The target is an antibiotic biosynthesis monooxygenase from Sebaldella.

Target sequence: MVVVTAKMFFNQGKLKEAENILKELIEKTNQEDGCIEYKSYLSNSSSDEIVIIEKWESQAHLDAHMKTKHFTELLPKIGEMCSKKTEISVYSPLI

Starting nanobody, numbered sequentially along the chain: QVQLVESGGGLVQAGGSLRLSCAASGFTIKHYDMGWYRQAPGKEREFVAAINDDGGSTYYADSVKGRFTISRDNAKNTVYLQMNSLKPEDTAVYYCAVILLILGGRPYGVIYWGQGTQVTVSS

This is the structural model for those sequences.
Amino acid sequence: MVVVTAKMFFNQGKLKEAENILKELIEKTNQEDGCIEYKSYLSNSSSDEIVIIEKWESQAHLDAHMKTKHFTELLPKIGEMCSKKTEISVYSPLI
Amino acid sequence: QVQLVESGGGLVQAGGSLRLSCAASGFTIKHYDMGWYRQAPGKEREFVAAINDDGGSTYYADSVKGRFTISRDNAKNTVYLQMNSLKPEDTAVYYCAVILLILGGRPYGVIYWGQGTQVTVSS
Repeated sequence: MVVVTAKMFFNQGKLKEAENILKELIEKTNQEDGCIEYKSYLSNSSSDEIVIIEKWESQAHLDAHMKTKHFTELLPKIGEMCSKKTEISVYSPLI
Repeated sequence: QVQLVESGGGLVQAGGSLRLSCAASGFTIKHYDMGWYRQAPGKEREFVAAINDDGGSTYYADSVKGRFTISRDNAKNTVYLQMNSLKPEDTAVYYCAVILLILGGRPYGVIYWGQGTQVTVSS
């Protein structure tokens, strides 16, 4: 199992505009083979920051996810609304 | 208006060198991973090199390792590609790019593309 956190930093006021794109990304990603969990959370310290917390059965499933049409088409649109690059961290289960 | 404008392309003999520049306007590159891609006639656009936002990590396609060097000057809002020991197979249009994501040393996607600059390497 591979766990991923993706922090996104939106330009002021842009998160609300991105919500429908995020909903589509999340819905389609949850239909992928090997997607255990794919959920977004709002930061309690910044109204322009979110994190997507992802769980994948394997690295190969994560690699396939990044080649999907919904990833390659939707993520750039979200990126245009952000103030900096998405921060990605990858984890293995500890306990 | 976001713009990436490449320069420094041209005609060069095999074994020669070129330095490409990519000037960004309408945003600051200091927050983004940047890269170079190329497209030869009749072929798909392919990854050449990438550099992370602070310049601490660089990544290269196997075909250019040891010959090409990517660098950035965030104060000048500019990315560079030093191309040495050029070969006829390096002939392509070279594109600067704002990279969407680098994970495990591999780039995934592009947010913005440059206009492109032609590099022609004669034998």

All structures and outcomes described here are computed, and none has been measured.

## Mutant 1

Changing D to I at position 33, in the binder's CDR1, weakens predicted binding. D33 lies against target K85 and forms a salt bridge with it. Isoleucine cannot pair with that positive charge, and the mutant has no reliably modelled pose, which suggests that the acid helps to anchor CDR1. The starting design remains the reference.

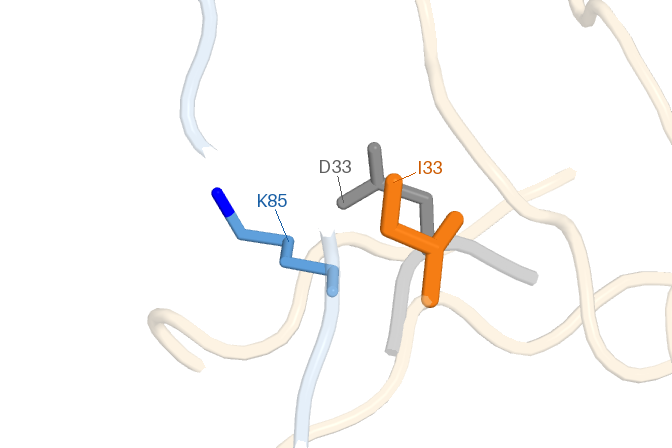
The D to I mutation at position 33 beside target K85, with the old side chain gray, the new one orange and target residues blue. Here and below, any dashes link polar atoms that lie close in one sampled model; the text goes by what most predictions agree on, which may be fewer bonds.

## Mutant 2

With Y to W at position 32 (CDR1) and L to G at position 101 (CDR3), the design is expected to be a much stronger binder. Y32 touches target K84 and hydrogen-bonds to the backbone of C82. The larger W32 gives up that bond but lies along the target loop from C82 to K85. G101 loses the leucine's packing on target I88 and only grazes T86 and I88.

The pose shifts: binder L100 now meets target T86 and forms a backbone hydrogen bond with it, and binder L103 reaches target L62. This comparison cannot divide the credit between the mutations, and both enter the new reference.

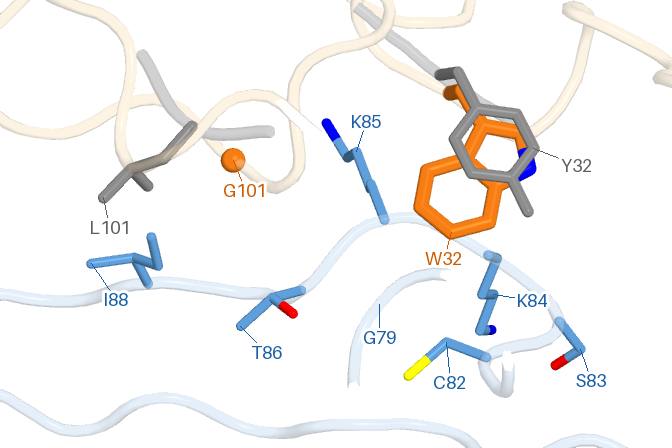
Y to W at position 32 and L to G at position 101, with target G79, C82 to T86 and I88.

## Mutant 3

Y to L at position 108, in CDR3, underperforms in silico. Y108 rests on target M66, F71, L75 and I88 and hydrogen-bonds to E54. Leucine keeps most of the nonpolar contacts but loses L75 and the hydrogen bond. New contacts from binder L100 to target G79, and a salt bridge from binder R106 to target D63, do not compensate. The site appears to suit a long ring with a polar tip, and Y108 stays.

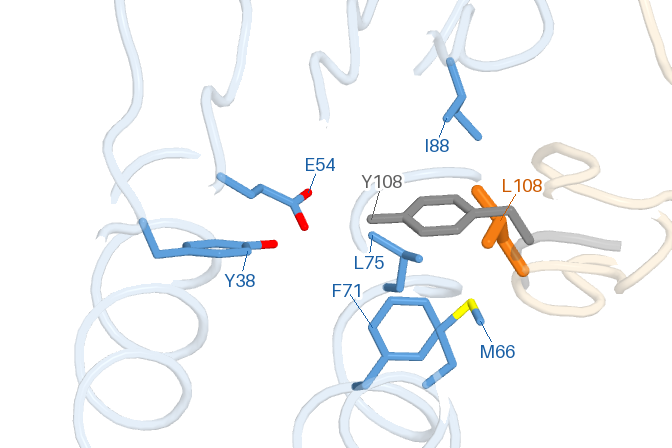
Y to L at position 108, among target Y38, E54, M66, F71, L75 and I88.

## Mutant 4

Reverting W to Y at position 32, with G101 still in place, makes predicted binding much weaker. The pose shifts, and the tyrosine leaves the target's C82 to K85 loop to skim L75, P76, G79 and E80. Binder D53, in CDR2, loses its salt bridge with target K85. Binder L100 loses target L75 and the backbone bond to T86, moving onto F71 and I88.

The tryptophan therefore matters in its own right in this background, probably because its broad ring holds the loop in register. It is retained.

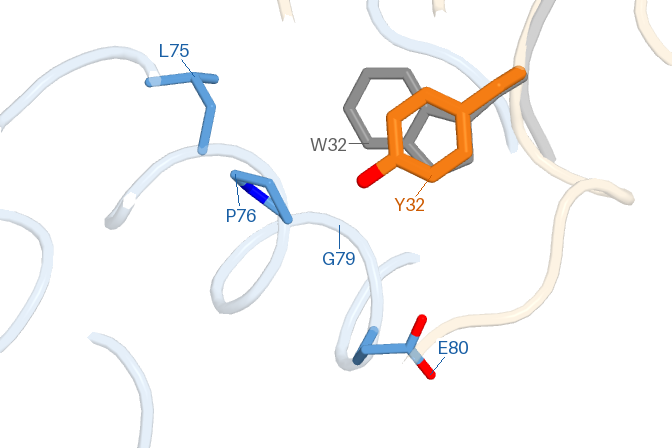
W to Y at position 32 near target L75, P76, G79 and E80, with the old binder laid onto the new pose.

## Mutant 5

A mutant combining W to L at position 32 and Y to F at position 108 is far less likely to bind, by the model. No dependable pose emerges. Leucine offers less surface than tryptophan to the target's C82 to K85 loop, and phenylalanine lacks the hydroxyl that bonds to target E54. Either loss could be responsible, and neither mutation is kept.

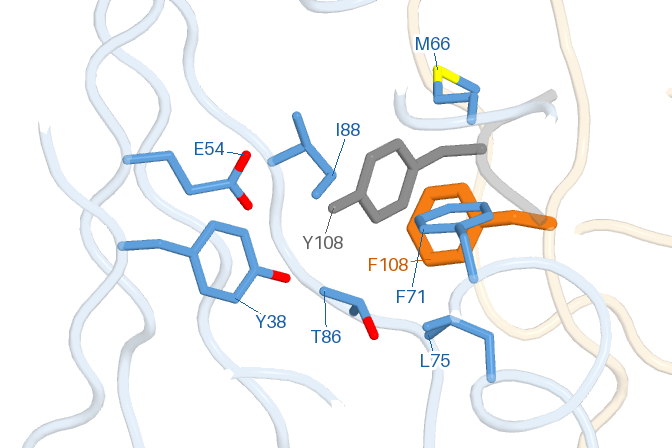
Y to F at position 108, with target Y38, E54, M66, F71, L75, T86 and I88.

## Mutant 6

G to V at position 101 and G to N at position 109, both in CDR3, are together predicted to be very harmful. The glycines make only marginal contact with the target, whereas V101 packs against target I88 and N109 against M66. However, the pose shifts, binder H31 loses its backbone hydrogen bond to target K85, and W32 slips off C82 and S83. One or both glycines may provide room or backbone flexibility that the original fit requires. The reference is unchanged.

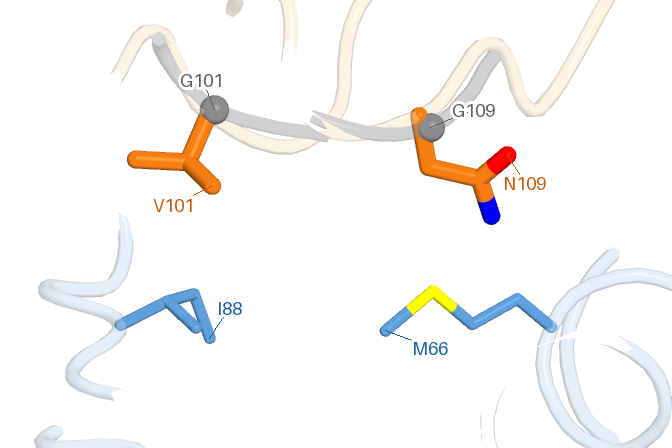
G to V at position 101 and G to N at position 109 near target M66 and I88, with the old binder laid onto the new pose.

## Mutant 7

Predicted binding is much weaker with W to D at position 32 and G to A at position 109. The small, charged D32 makes no lasting contact, although the tryptophan it replaces lies against target lysines. A109 settles on target M66 and F71 in a shifted pose, while binder L100 loses its backbone bond to T86 and L103 leaves L62 and M66. Removing the tryptophan could be enough to explain the result, so the alanine's effect is unresolved. Both mutations are discarded.

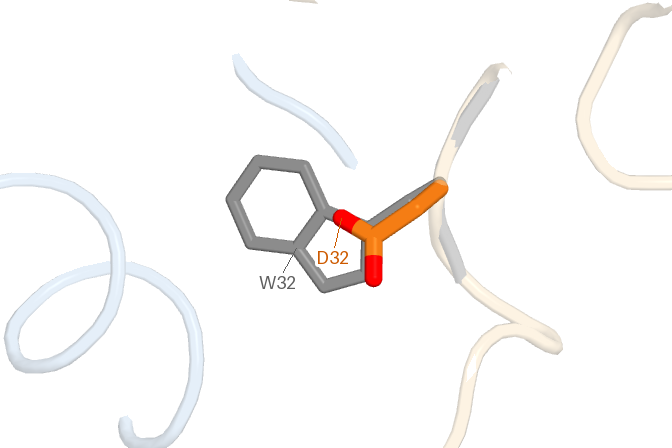
W to D at position 32, with the old binder laid onto the new pose and no target residue close enough to draw.

## Mutant 8

L to Y at position 103, in CDR3, outperforms the reference in silico. Tyrosine preserves the leucine's packing on target L62, M66, I88 and V90 and adds a hydrogen bond to Q59. Its ring and hydroxyl plausibly suit a nonpolar patch with a polar edge. Elsewhere, binder R106 pairs with target D63 and binder I111 meets target P76, while Y108 loses contact with L75. This mutant becomes the reference.

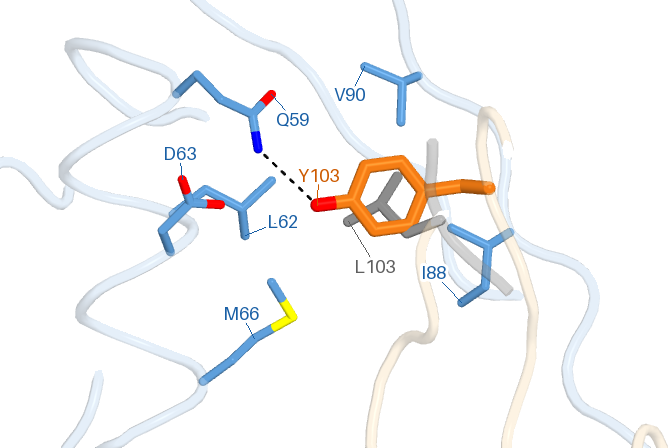
L to Y at position 103, surrounded by target Q59, L62, D63, M66, I88 and V90.

## Mutant 9

Substituting L to F at position 100, in CDR3, is predicted to be harmless but brings no clear gain. Both residues contact target M8, L75 and T86 and make the backbone hydrogen bond to T86, and the ring also reaches G79. Binder Y108 regains target L75 as I111 loses P76. The site seems to accept either hydrophobic side chain, and L100 is retained.

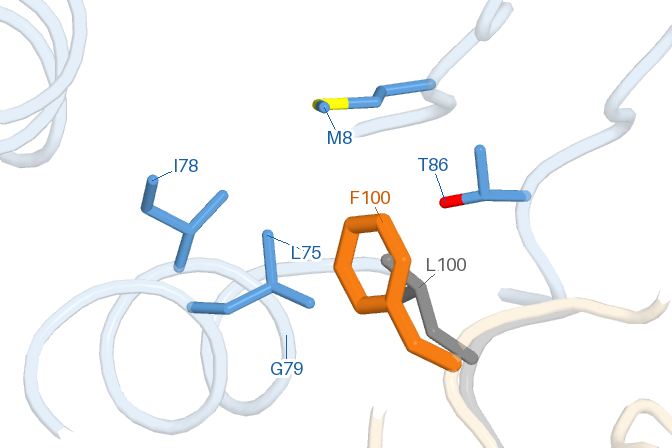
L to F at position 100, with target M8, L75, I78, G79 and T86.

## Mutant 10

W to Y at position 32, now in the Y103 background, gives a design expected to be a much weaker binder. The tyrosine stays on target K84 and K85 and hydrogen-bonds to the backbone of C82, but loses the tryptophan's packing on C82 and S83. Binder L100 also leaves target M8. Broad coverage of this loop appears to be worth more than the hydrogen bond, and W32 stays.

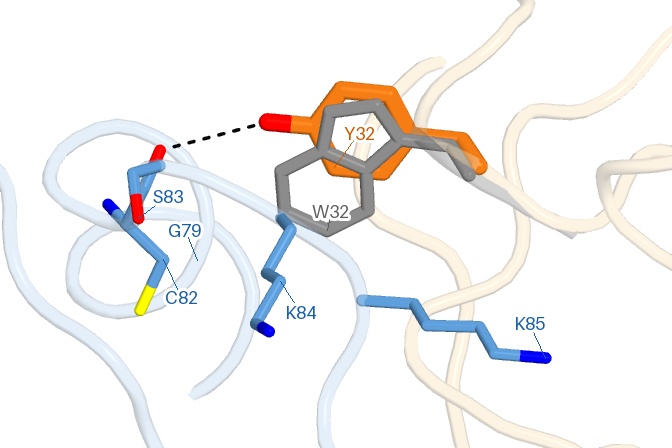
W to Y at position 32, alongside target G79 and C82 to K85.

## Mutant 11

Y to K at position 108 leaves the nanobody far less likely to bind, by the model, and no pose is predicted with confidence. Lysine could in principle pair with target E54, but it removes the ring that lies on M66, F71 and I88. A charge is probably costly in such nonpolar surroundings. The tyrosine is kept.

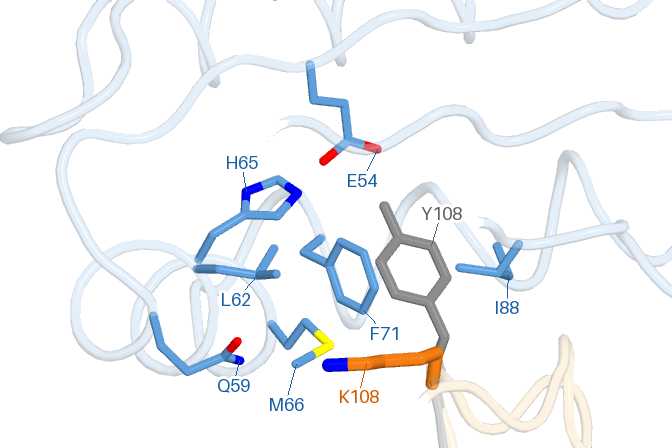
Y to K at position 108, laid onto the reference pose, with target residues including E54, M66, F71 and I88.

## Mutant 12

I to F at position 111, in CDR3, is predicted to be strongly harmful. I111 sits on target P76 and G79, in a helix, whereas the phenylalanine contacts L75 and G79. Binder L100 loses target M8, and Y108 loses F71. The bulkier ring may disturb how the neighboring CDR3 side chains seat themselves. The mutation is dropped.

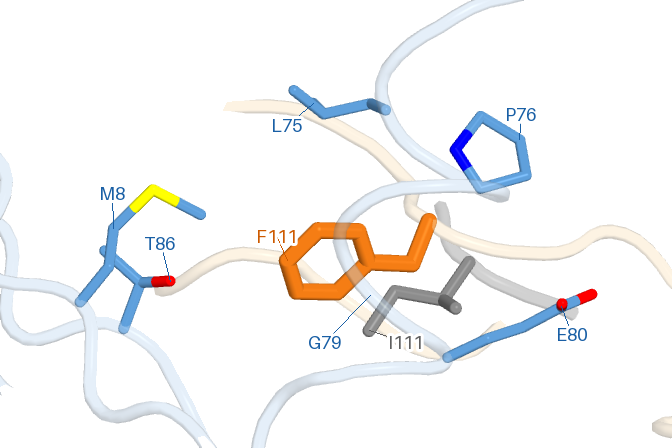
I to F at position 111, with target M8, L75, P76, G79, E80 and T86.

## Mutant 13

With I to L at position 102, in CDR3, predicted binding is stronger. Either residue only brushes target I88, so the contacts do not explain the gain. Moving the side-chain branch away from the backbone might ease the loop's conformation, but this is conjecture. L102 is carried into the new reference.

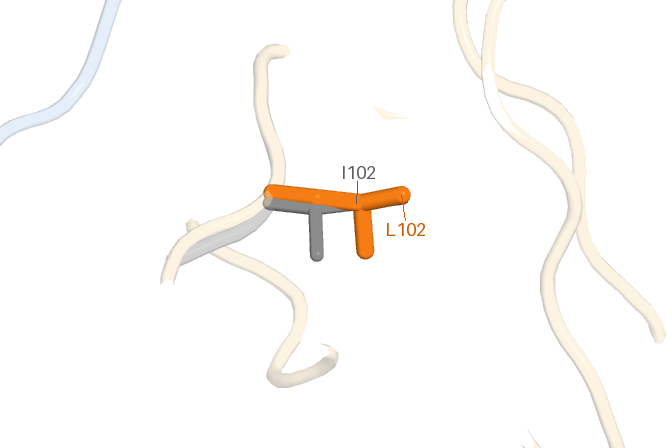
I to L at position 102, with no target residue close enough to draw.

## Mutant 14

The mutant with Y to N at position 108 underperforms by a wide margin in silico and yields no trustworthy pose. Asparagine can form hydrogen bonds, but it is probably too short to reach target E54 and too polar to replace the ring against M66, F71 and I88. Y108 remains in the reference.

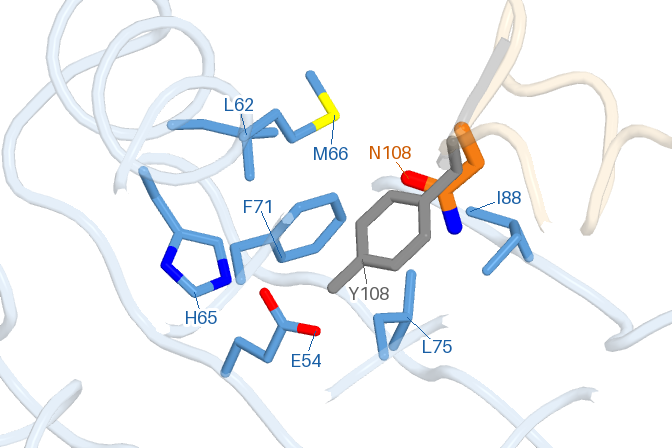
Y to N at position 108, laid onto the reference pose, with target residues including E54, M66, F71 and I88.

## Mutant 15

I to L at position 111 leaves predicted binding about the same. Leucine keeps target P76 and G79 and extends to E80. Binder Y108 picks up target L75, while L100 loses its packing on M8 and T86. An aliphatic side chain of the same size seems to fit this helix surface comparably well, and the reference keeps I111.

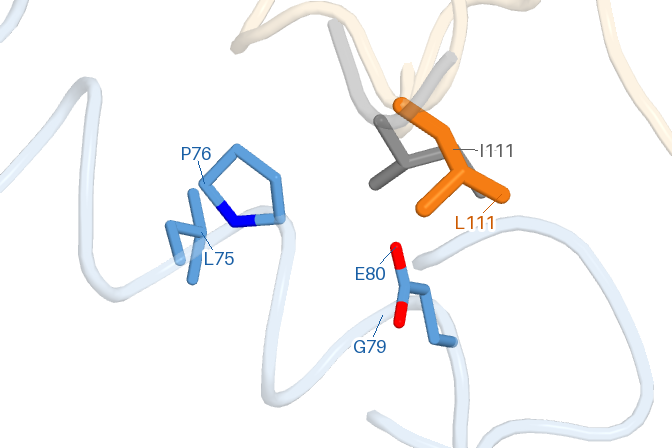
I to L at position 111, against target L75, P76, G79 and E80.

## Mutant 16

Pairing L to F at position 100 with I to F at position 111 is expected to give a weaker binder. F100 retains the leucine's contacts and adds target G79, and F111 touches P76 and G79 as isoleucine does. No lost contact accounts for the decline. The earlier single mutants point to F111 as the likelier cause, although they predate L102. Neither mutation is adopted.

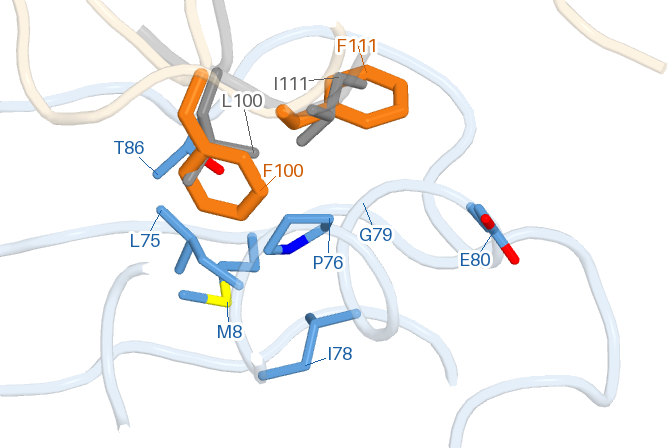
L to F at position 100 and I to F at position 111, with target residues including M8, L75, P76, G79 and T86.

## Mutant 17

Y to D at position 108 together with I to K at position 111 greatly weakens predicted binding. D108 keeps only target F71, losing M66, I88 and the hydrogen bond to E54. K111 exchanges packing on target P76 and G79 for a hydrogen bond to the G79 backbone. Binder Y103 also loses its bond to target Q59, and L100 its packing on M8 and T86. Charges seem poorly suited to these largely nonpolar sites, though the two effects cannot be separated. The reference stands.

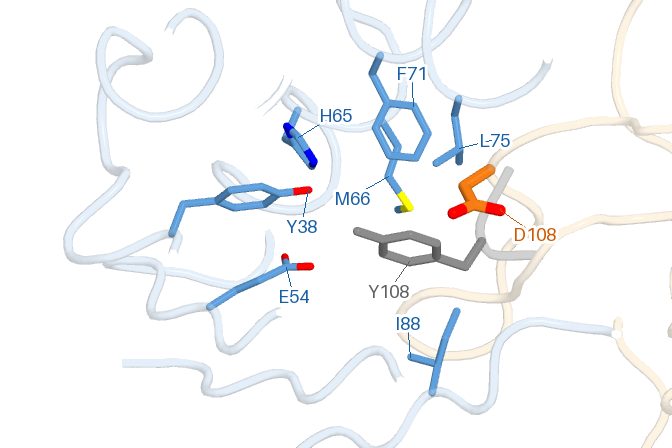
Y to D at position 108, with target Y38, E54, H65, M66, F71, L75 and I88.

## Mutant 18

After Y to R at position 103, the design is much less likely to bind, by the model. Arginine lies on target I88 and S89, giving up M66, V90 and the hydrogen bond to Q59. Leucine and tyrosine both cover this patch, so the flexible, charged side chain is probably a poor match for its nonpolar center. Y103 is retained.

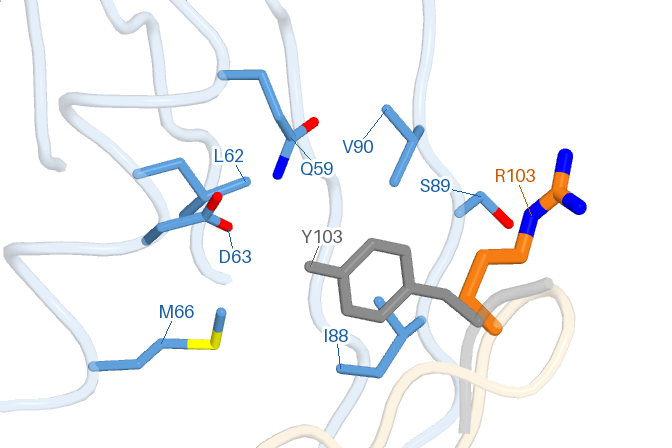
Y to R at position 103, with target Q59, L62, D63, M66 and I88 to V90.

## Final design and target preferences

The best design overall is mutant 13, which carries Y to W at position 32, L to G at position 101, I to L at position 102 and L to Y at position 103. Its modelled interface is confident, and its predicted binding is much stronger than that of the starting nanobody.

Final sequence: QVQLVESGGGLVQAGGSLRLSCAASGFTIKHWDMGWYRQAPGKEREFVAAINDDGGSTYYADSVKGRFTISRDNAKNTVYLQMNSLKPEDTAVYYCAVILGLYGGRPYGVIYWGQGTQVTVSS

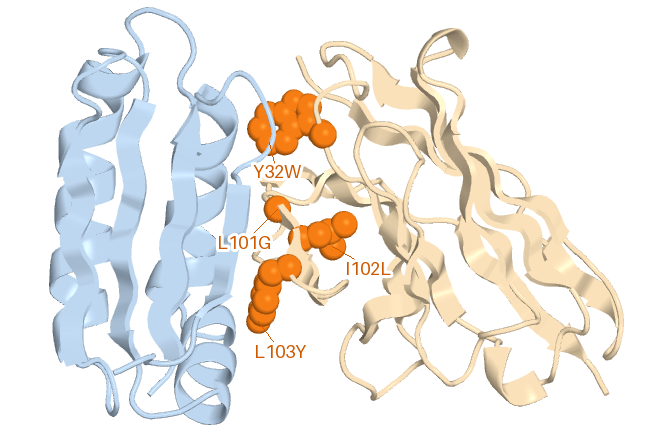
The final complex, with the target pale blue, the binder pale orange and the side chains that differ from the start shown as orange spheres.

At the target's C82 to K85 loop, the predictions favor a broad tryptophan at binder position 32 and an acid at position 33. Binder D33 and D53 both pair with target K85, and H31 bonds to its backbone.

On the adjoining helices and strand, they favor hydrophobic CDR3 side chains, with polar tips where a partner is within reach. Binder Y108 covers target M66, F71 and I88 while bonding to E54, and Y103 covers M66, I88 and V90 while bonding to Q59. Position 100 accepts leucine or phenylalanine and makes a backbone bond to target T86. Position 111 suits isoleucine or leucine against target P76 and G79. Leucine is preferred to isoleucine at 102 for reasons the contacts do not reveal. Binder R106 and Y112 meet target D63 and E80, respectively, but are untested by mutation.

The predictions disfavor smaller residues at 32, isoleucine in place of the acid at 33, arginine at 103, aliphatic, charged or short polar residues at 108, and phenylalanine at 111. Glycines at 101 and 109 are the cautious choice, although the evidence for them comes only from double mutants.